# Redesigning an antibody Fv against ribosomal protein eL31

The target was large ribosomal subunit protein eL31 from Tetrahymena thermophila.

Target sequence: MVKQEEKSIDTTVNLHKQCHKISFKKKAPRAIREIVAIAKKTMGTDDVRIDTELNKFIWSNGIRNIPRRVRVRLCKRKNEEEGAQSQFYTLVQHLQVDSYHGLLTEKTKAE

Starting Fv, with each chain numbered sequentially: VH: QVQLQETGGGLVQPGASMKLSCKASGFTYTSYYIYWVRQRPGQGLEWVAWINMGNSATDYNDKVKGRATITRDTSSNTAYLQMSSLTSEDTAVYYCARSREGLQYWGQGTTVTVSS VL: DIVLTQTPLTLPVSPGQRATISCRASQSLDIPSQVFLQWYQQKPGQPPKLLVYWATYLKSGVPARFSGSGSGTDFTLTIHPVEPEDFATYFCQQDYSNPWTFGGGTKLEIK

In silico complex, binder last:
């Protein structure tokens, strides 16, 4: 039995490691797919939505030149849309950080 | 609970300067953007400037670049839009807004009227 | 800049009918996981109010008679049935890239 509730988790995604074998023309779309996959696995939702500011960050240097790492906040929220197939969705937000050194996966307060 | 409030509008003469304030409450102070959007009388919406409240990164509409400065005060959770060399084309209602899923949070707006 | 062209500029309808408002973008607004297009309602003397985000997602509290559709460059806001409180101006907006831009608006008028 799986209980679902609203929660937030901060984690760092290593895009260099996840995308290094992908052709330059596919790196940004693949980076987004990897972030979505991690969010699904971590938060247990099929409905994953990418915040605009995260998208701006991933595509900031074009389709071929993605960031090596990105810090994200995975925000699991109740889906209040009429006709929704899932009761919960996960919003993935960008966390701007100066350094990724020493940052661990952590639970945080949801927004 | 999330609230935005603009202040600083009023009547100004051509060539003068103005400084608008956008006070935000109900947000955690993380890397979220505050957007300034204006609406001229009887016309549509036009973004003016934005600032990242976490790192002070900014950008401006070309129409105001060179005469606009957007700043922030983290202790008061307030963004400021200062513009100089005002003309009648700057007459508008000025809104501040914040995004999450789209621009969900808007202030009530503050009206700037530039007339001689 | 991405240009958003709305049609029609003015749409006369009677209460109870279907209203369809179009927004065409000068380039695609898609990424693999979502679309960066919003719809807003604005009544005189009020700030814009978000109705639909990411082309198809209805904001919490917005009546189900509103729906959004489309992808790529062609997007539609549909209101069915139109209620008396729905007579207002509607704007599309993209947050795909800087600068964020708005459509010119469609005024929904009583026929």

All structures and binding effects described here, however plausible, were computed rather than measured.

1. The binder with light N98D was predicted to outbind the starting design by a wide margin. In CDR-L3, light Asn98 had hydrogen-bonded to target Lys56. Aspartate, similar in size but negatively charged, turned that into a salt bridge, the likely source of the gain. Light Pro32 also settled against target Arg33. This variant became the current lead.

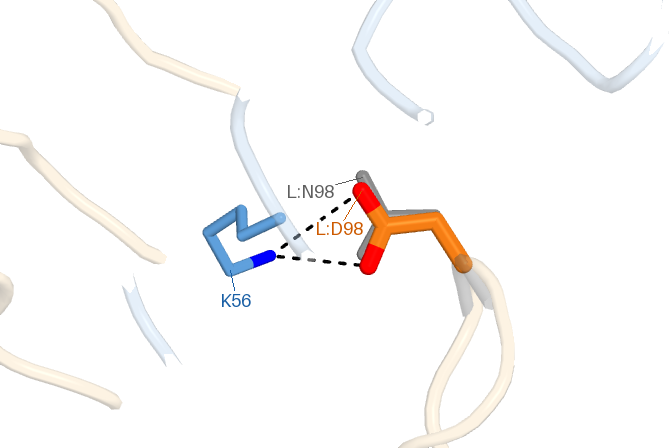
Light N98D and target Lys56, with the old binder overlaid on the new pose, the old side chain gray, the new one orange and the target residue blue. In every panel, a dashed line is a polar contact in that particular model; some don't hold up in repeat predictions, and the text doesn't count them.

2. Next came heavy S31N, whose predicted binding was weaker than the current lead's. In CDR-H1, serine had only grazed target Glu53, whereas asparagine hydrogen-bonded to the backbone of target His94 and Gln96 and rested against Leu95 and Gln96. However, light Tyr96 lost its backbone hydrogen bond to target Asn55, which may have outweighed those additions.

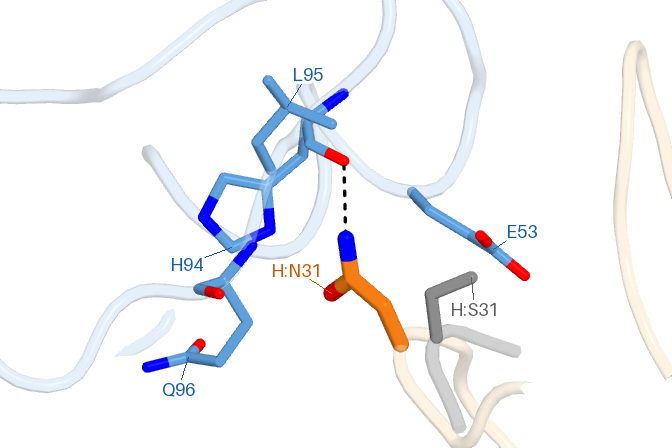
Heavy S31N with target Glu53, His94, Leu95 and Gln96.

3. Introduced into the current lead, light Q34K severely impaired predicted binding. The CDR-L1 glutamine had lain against target Ile50 and hydrogen-bonded to its backbone. The lysine variant could not be placed reliably, so its contacts offered no explanation.

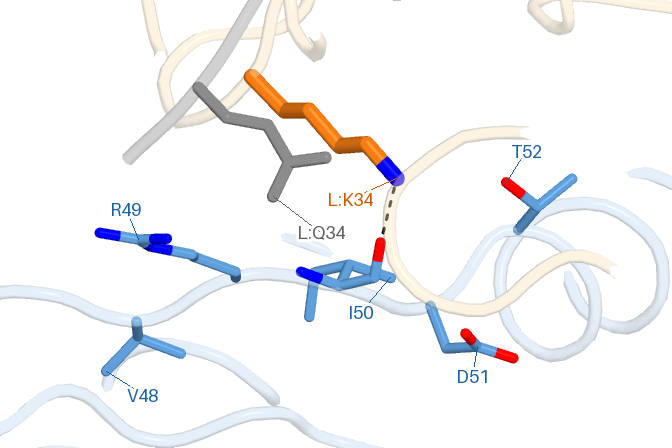
Light Q34K with the target stretch from Val48 to Thr52.

4. What heavy Y35H did to computed binding was weaken it sharply. This CDR-H1 tyrosine had only brushed target Lys56, and histidine made no lasting contact. Elsewhere, heavy Ser31 engaged target Gln96 and light Tyr53 hydrogen-bonded to target Arg49. The contacts did not account for so large a loss.

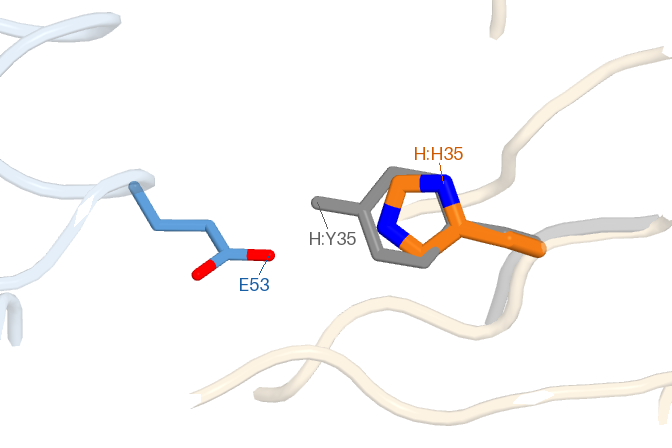
Heavy Y35H and target Glu53, with the old binder overlaid on the new pose.

5. With light Y57L, the binder was predicted to hold the target less firmly than the current lead did. The CDR-L2 tyrosine had touched both Arg49 and Glu81 of the target, while leucine kept only Glu81. The shorter side chain probably could not span the pair.

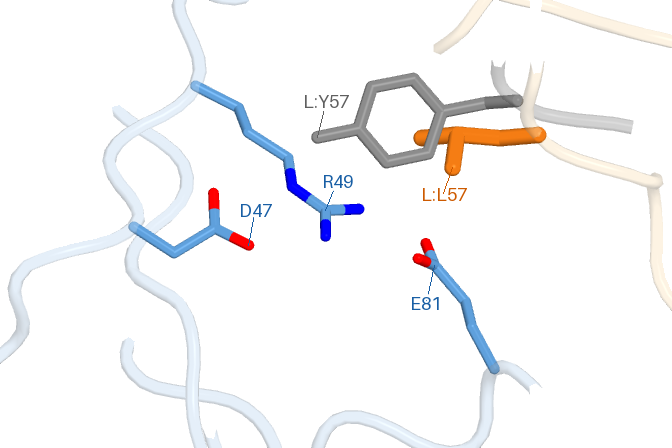
Light Y57L with target Asp47, Arg49 and Glu81.

6. The binder with light Q34W fell far behind the current lead in predicted binding. Tryptophan covered target Val48, Arg49 and Ile50 but gave up glutamine's hydrogen bond to the Ile50 backbone. Contacts appeared elsewhere with target Thr52 and Pro29, while light Tyr57 left target Glu81. This strand seemed to need a hydrogen-bonding partner more than extra bulk.

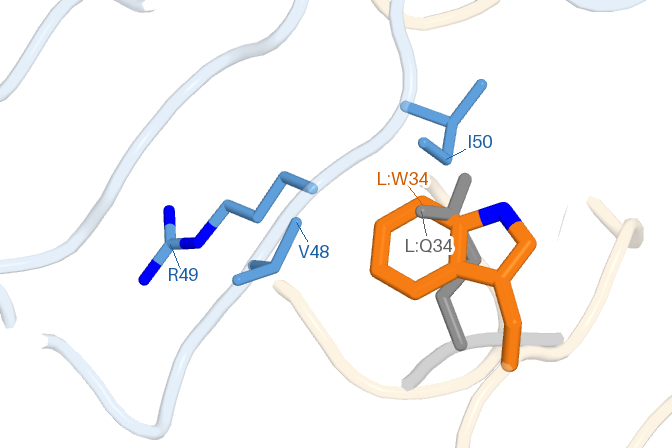
Light Q34W with target Val48, Arg49 and Ile50.

7. For heavy W50D + light Y57R, predicted binding was stronger than the current lead's. In CDR-H2, heavy Trp50 had leaned on target Lys56, and aspartate formed a salt bridge instead, as did the unchanged heavy Asp59. Light Arg57 paired with target Glu81 and retained tyrosine's contact with target Arg49, despite their like charges. Heavy Tyr32 and Gly102 gained hydrogen bonds to target Gln96 and Thr52, respectively. Better charge matching was a plausible cause, though neither swap was tested alone. Both were carried forward in the current lead.

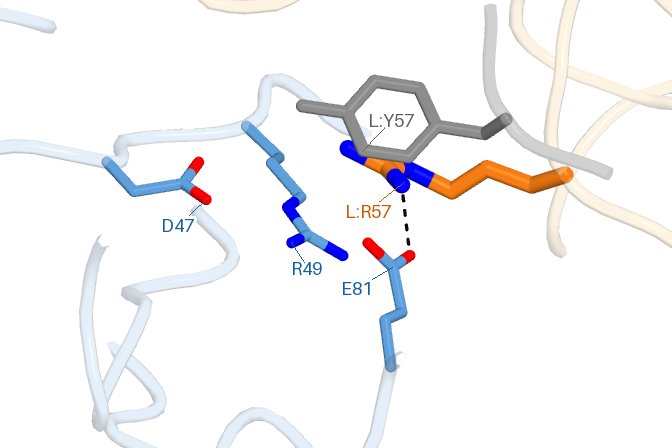
Light Y57R with target Asp47, Arg49 and Glu81.

8. Placed in this updated binder, heavy Y33D greatly impaired predicted binding. The CDR-H1 tyrosine had nestled against target Glu53 and Lys56, its backbone hydrogen-bonded to Glu53. No dependable pose emerged with aspartate, so lost ring packing and repulsion from Glu53 remained only possible explanations.

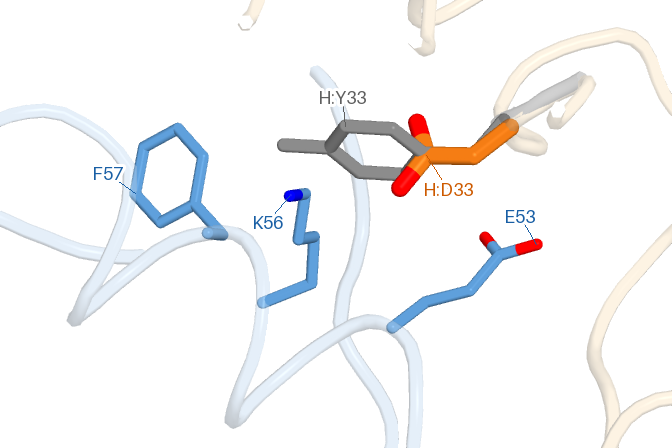
Heavy Y33D overlaid on the earlier design's pose, with target Glu53, Lys56 and Phe57.

9. The predicted effect of heavy Y33W + light I31V was to weaken binding greatly. Tryptophan kept tyrosine's contacts and reached target Ser60, while valine in CDR-L1 touched target Ile32 as isoleucine had. Nearby, heavy Ser31 and Tyr32 lost their hydrogen bonds to target Glu53, and Tyr32 came off target Leu95. The larger ring may have displaced its loop, but either swap could have been responsible.

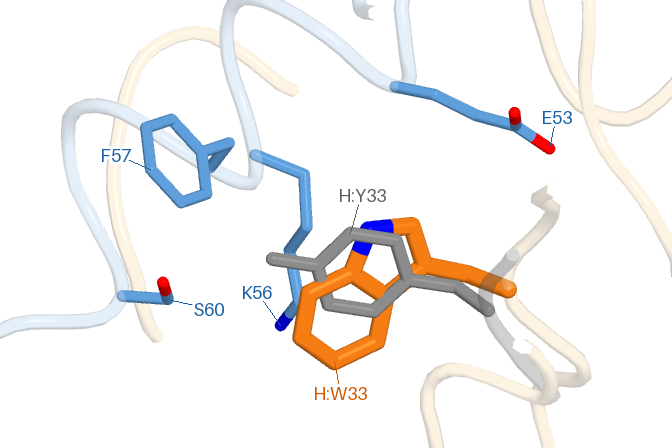
Heavy Y33W with target Glu53, Lys56, Phe57 and Ser60.

10. With heavy N52D, the modelled binder held the target far less firmly. The CDR-H2 asparagine had hydrogen-bonded to target Gln96, which aspartate scarcely reached, and heavy Tyr32 lost its hold on target Leu95 and Gln96. Unlike at light position 98, the partner here was neutral, so trading a hydrogen-bond donor for a negative charge probably brought no compensation.

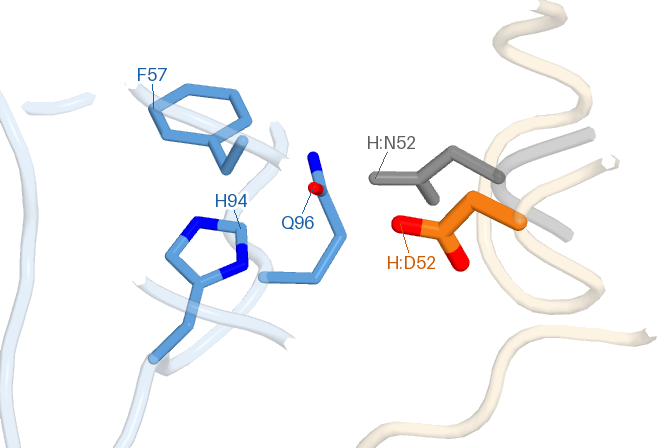
Heavy N52D with target Phe57, His94 and Gln96.

11. The binder with light D98T was predicted to underperform the current lead badly. Aspartate had formed a salt bridge with target Lys56 and touched target Trp59, whereas threonine merely skimmed Lys56. Heavy Ser31 and Tyr32 lost contacts too. Together with the first variant, this suggested that negative charge mattered here.

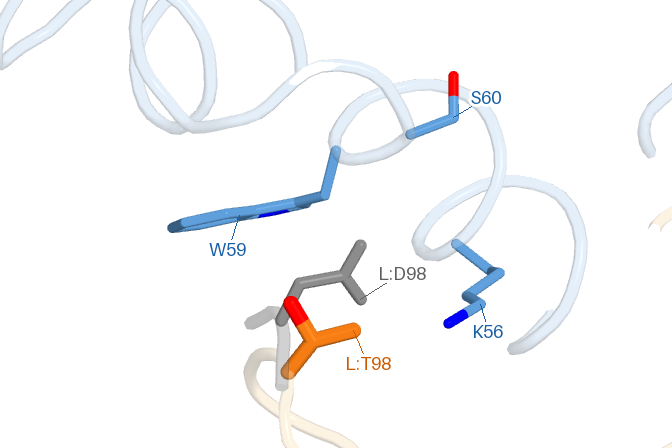
Light D98T with target Lys56, Trp59 and Ser60.

12. The next variant, heavy S31N + light F36Y, had much weaker computed binding than the current lead. Heavy Asn31 traded serine's hydrogen bond to target Glu53, present in this lead, for contact with target Leu95. In CDR-L1, light Tyr36 kept phenylalanine's contact with target Asn55, added Thr52 and hydrogen-bonded to the Ile50 backbone. Meanwhile, heavy Tyr32 lost interactions with target Glu53, Leu95 and Gln96. Heavy S31N had hurt before, making it a suspect, but light F36Y was never isolated.

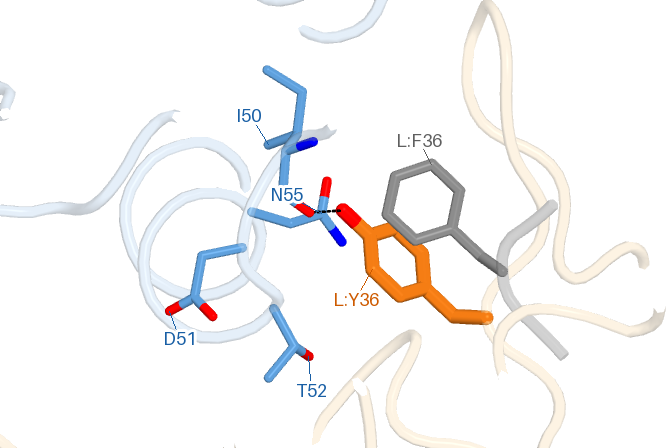
Light F36Y with target Ile50, Asp51, Thr52 and Asn55.

13. Introduced together, heavy S31P + light Y96L severely impaired predicted binding. Proline, lacking a hydroxyl, lost serine's hydrogen bond to target Glu53. In CDR-L3, leucine preserved the backbone hydrogen bonds to target Asn55 and Trp59, but not tyrosine's packing against Trp59. Either loss could have contributed.

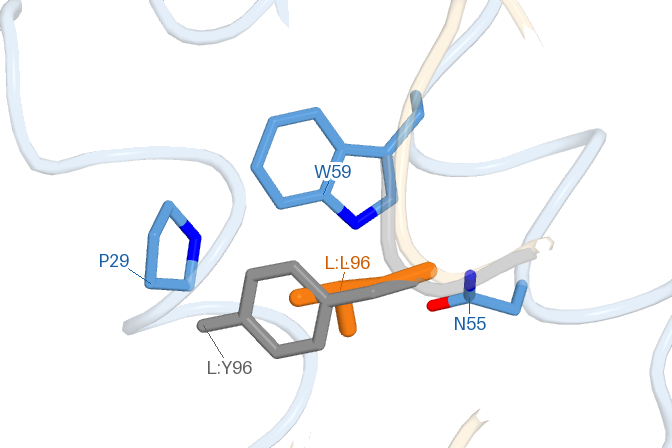
Light Y96L with target Pro29, Asn55 and Trp59.

14. What heavy R100F did to predicted binding was weaken it. The CDR-H3 arginine had made only glancing contact with target Asp51, Thr52 and Glu111, and phenylalanine found no stable partner. Heavy Gly102 lost its backbone hydrogen bond to target Thr52, suggesting an indirect effect on the loop's shape.

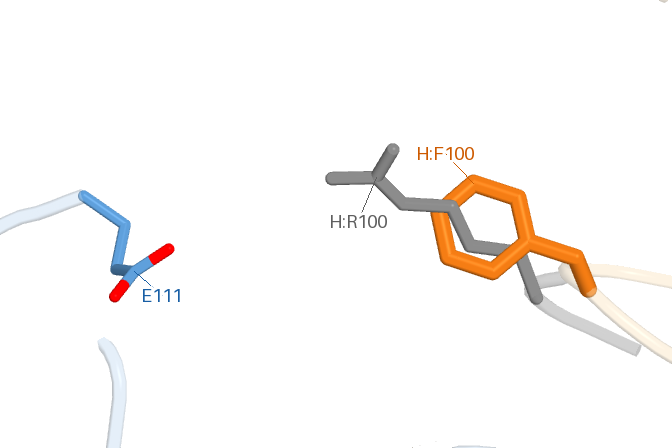
Heavy R100F with target Glu111.

15. With heavy Y33R + light S33D, the binder was expected to hold the target much less firmly. Heavy Arg33 retained tyrosine's contacts with target Glu53 and Lys56. In CDR-L1, light Asp33 replaced serine's hydrogen bond to the target Val48 backbone with a salt bridge to target Lys40. Heavy Ser31 and Tyr32 again lost their hydrogen bonds to Glu53, and Tyr32 left target Leu95. That disruption may have outweighed the new charge pair, whichever swap caused it.

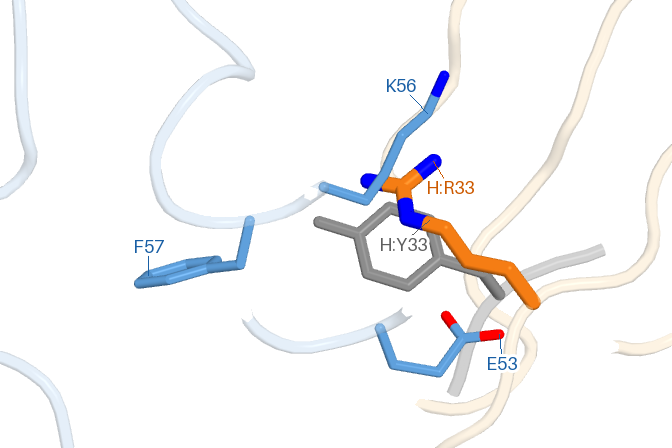
Heavy Y33R with target Glu53, Lys56 and Phe57.

16. The binder with light P32A was predicted to outbind the current lead. In that lead, the CDR-L1 proline had no persistent target contact, whereas alanine tucked against Arg33 and Val36 on a target helix. Light Ile31, light Trp54 and heavy Glu101 gained packing against target Pro29, Asp51 and Leu91, respectively, although heavy Asn55 lost a hydrogen bond to target Gln96. Removing proline's rigid ring may have let the loop settle closer. The swap was kept.

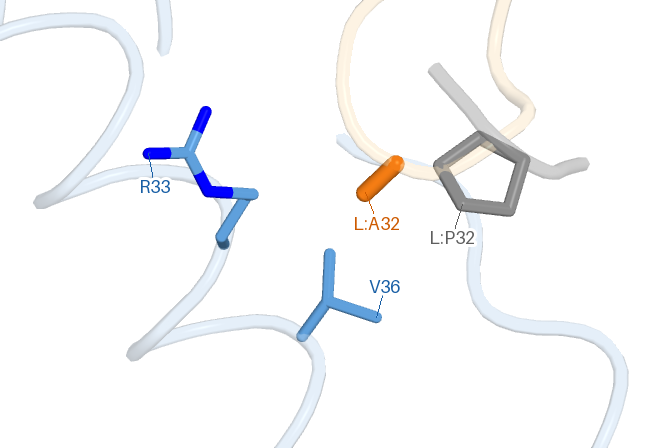
Light P32A with target Arg33 and Val36.

The best design overall combined heavy W50D with light P32A + Y57R + N98D. It was predicted to bind far better than the start, and its interface was modelled with confidence.

Final sequence: VH: QVQLQETGGGLVQPGASMKLSCKASGFTYTSYYIYWVRQRPGQGLEWVADINMGNSATDYNDKVKGRATITRDTSSNTAYLQMSSLTSEDTAVYYCARSREGLQYWGQGTTVTVSS VL: DIVLTQTPLTLPVSPGQRATISCRASQSLDIASQVFLQWYQQKPGQPPKLLVYWATRLKSGVPARFSGSGSGTDFTLTIHPVEPEDFATYFCQQDYSDPWTFGGGTKLEIK

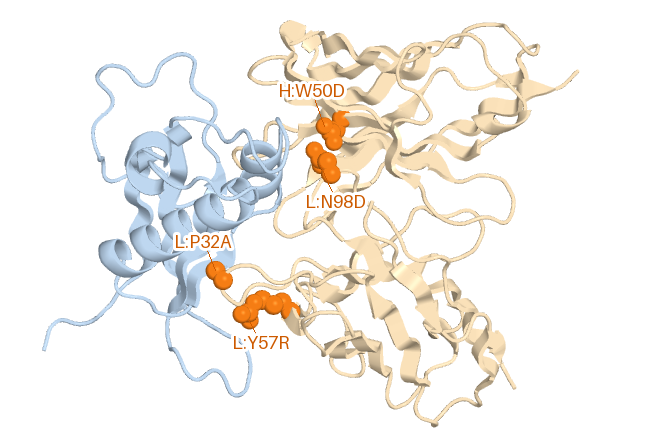
The final complex, with the target pale blue, the binder pale orange and side chains that differ from the start shown as orange spheres.

For this target, the predictions favored acidic side chains around its Lys56, supplied by light Asp98 and heavy Asp50 and Asp59, with the clearest evidence at light position 98. They also favored a small alanine at light position 32, facing the target helix. The long, positive light Arg57 reached target Asp47 and Glu81, though its benefit was never separated from that of heavy Asp50.

Elsewhere, they favored keeping neutral amides at light Gln34 and heavy Asn52, for the target's Ile50 backbone and Gln96. Tyrosine appeared to suit heavy position 33, against target Glu53 and Lys56, and less certainly light position 96, against target Trp59. The swaps to avoid were those replacing these residues, disturbing heavy Ser31 and Tyr32, or treating heavy Tyr35 and Arg100 as expendable because they hardly met the target.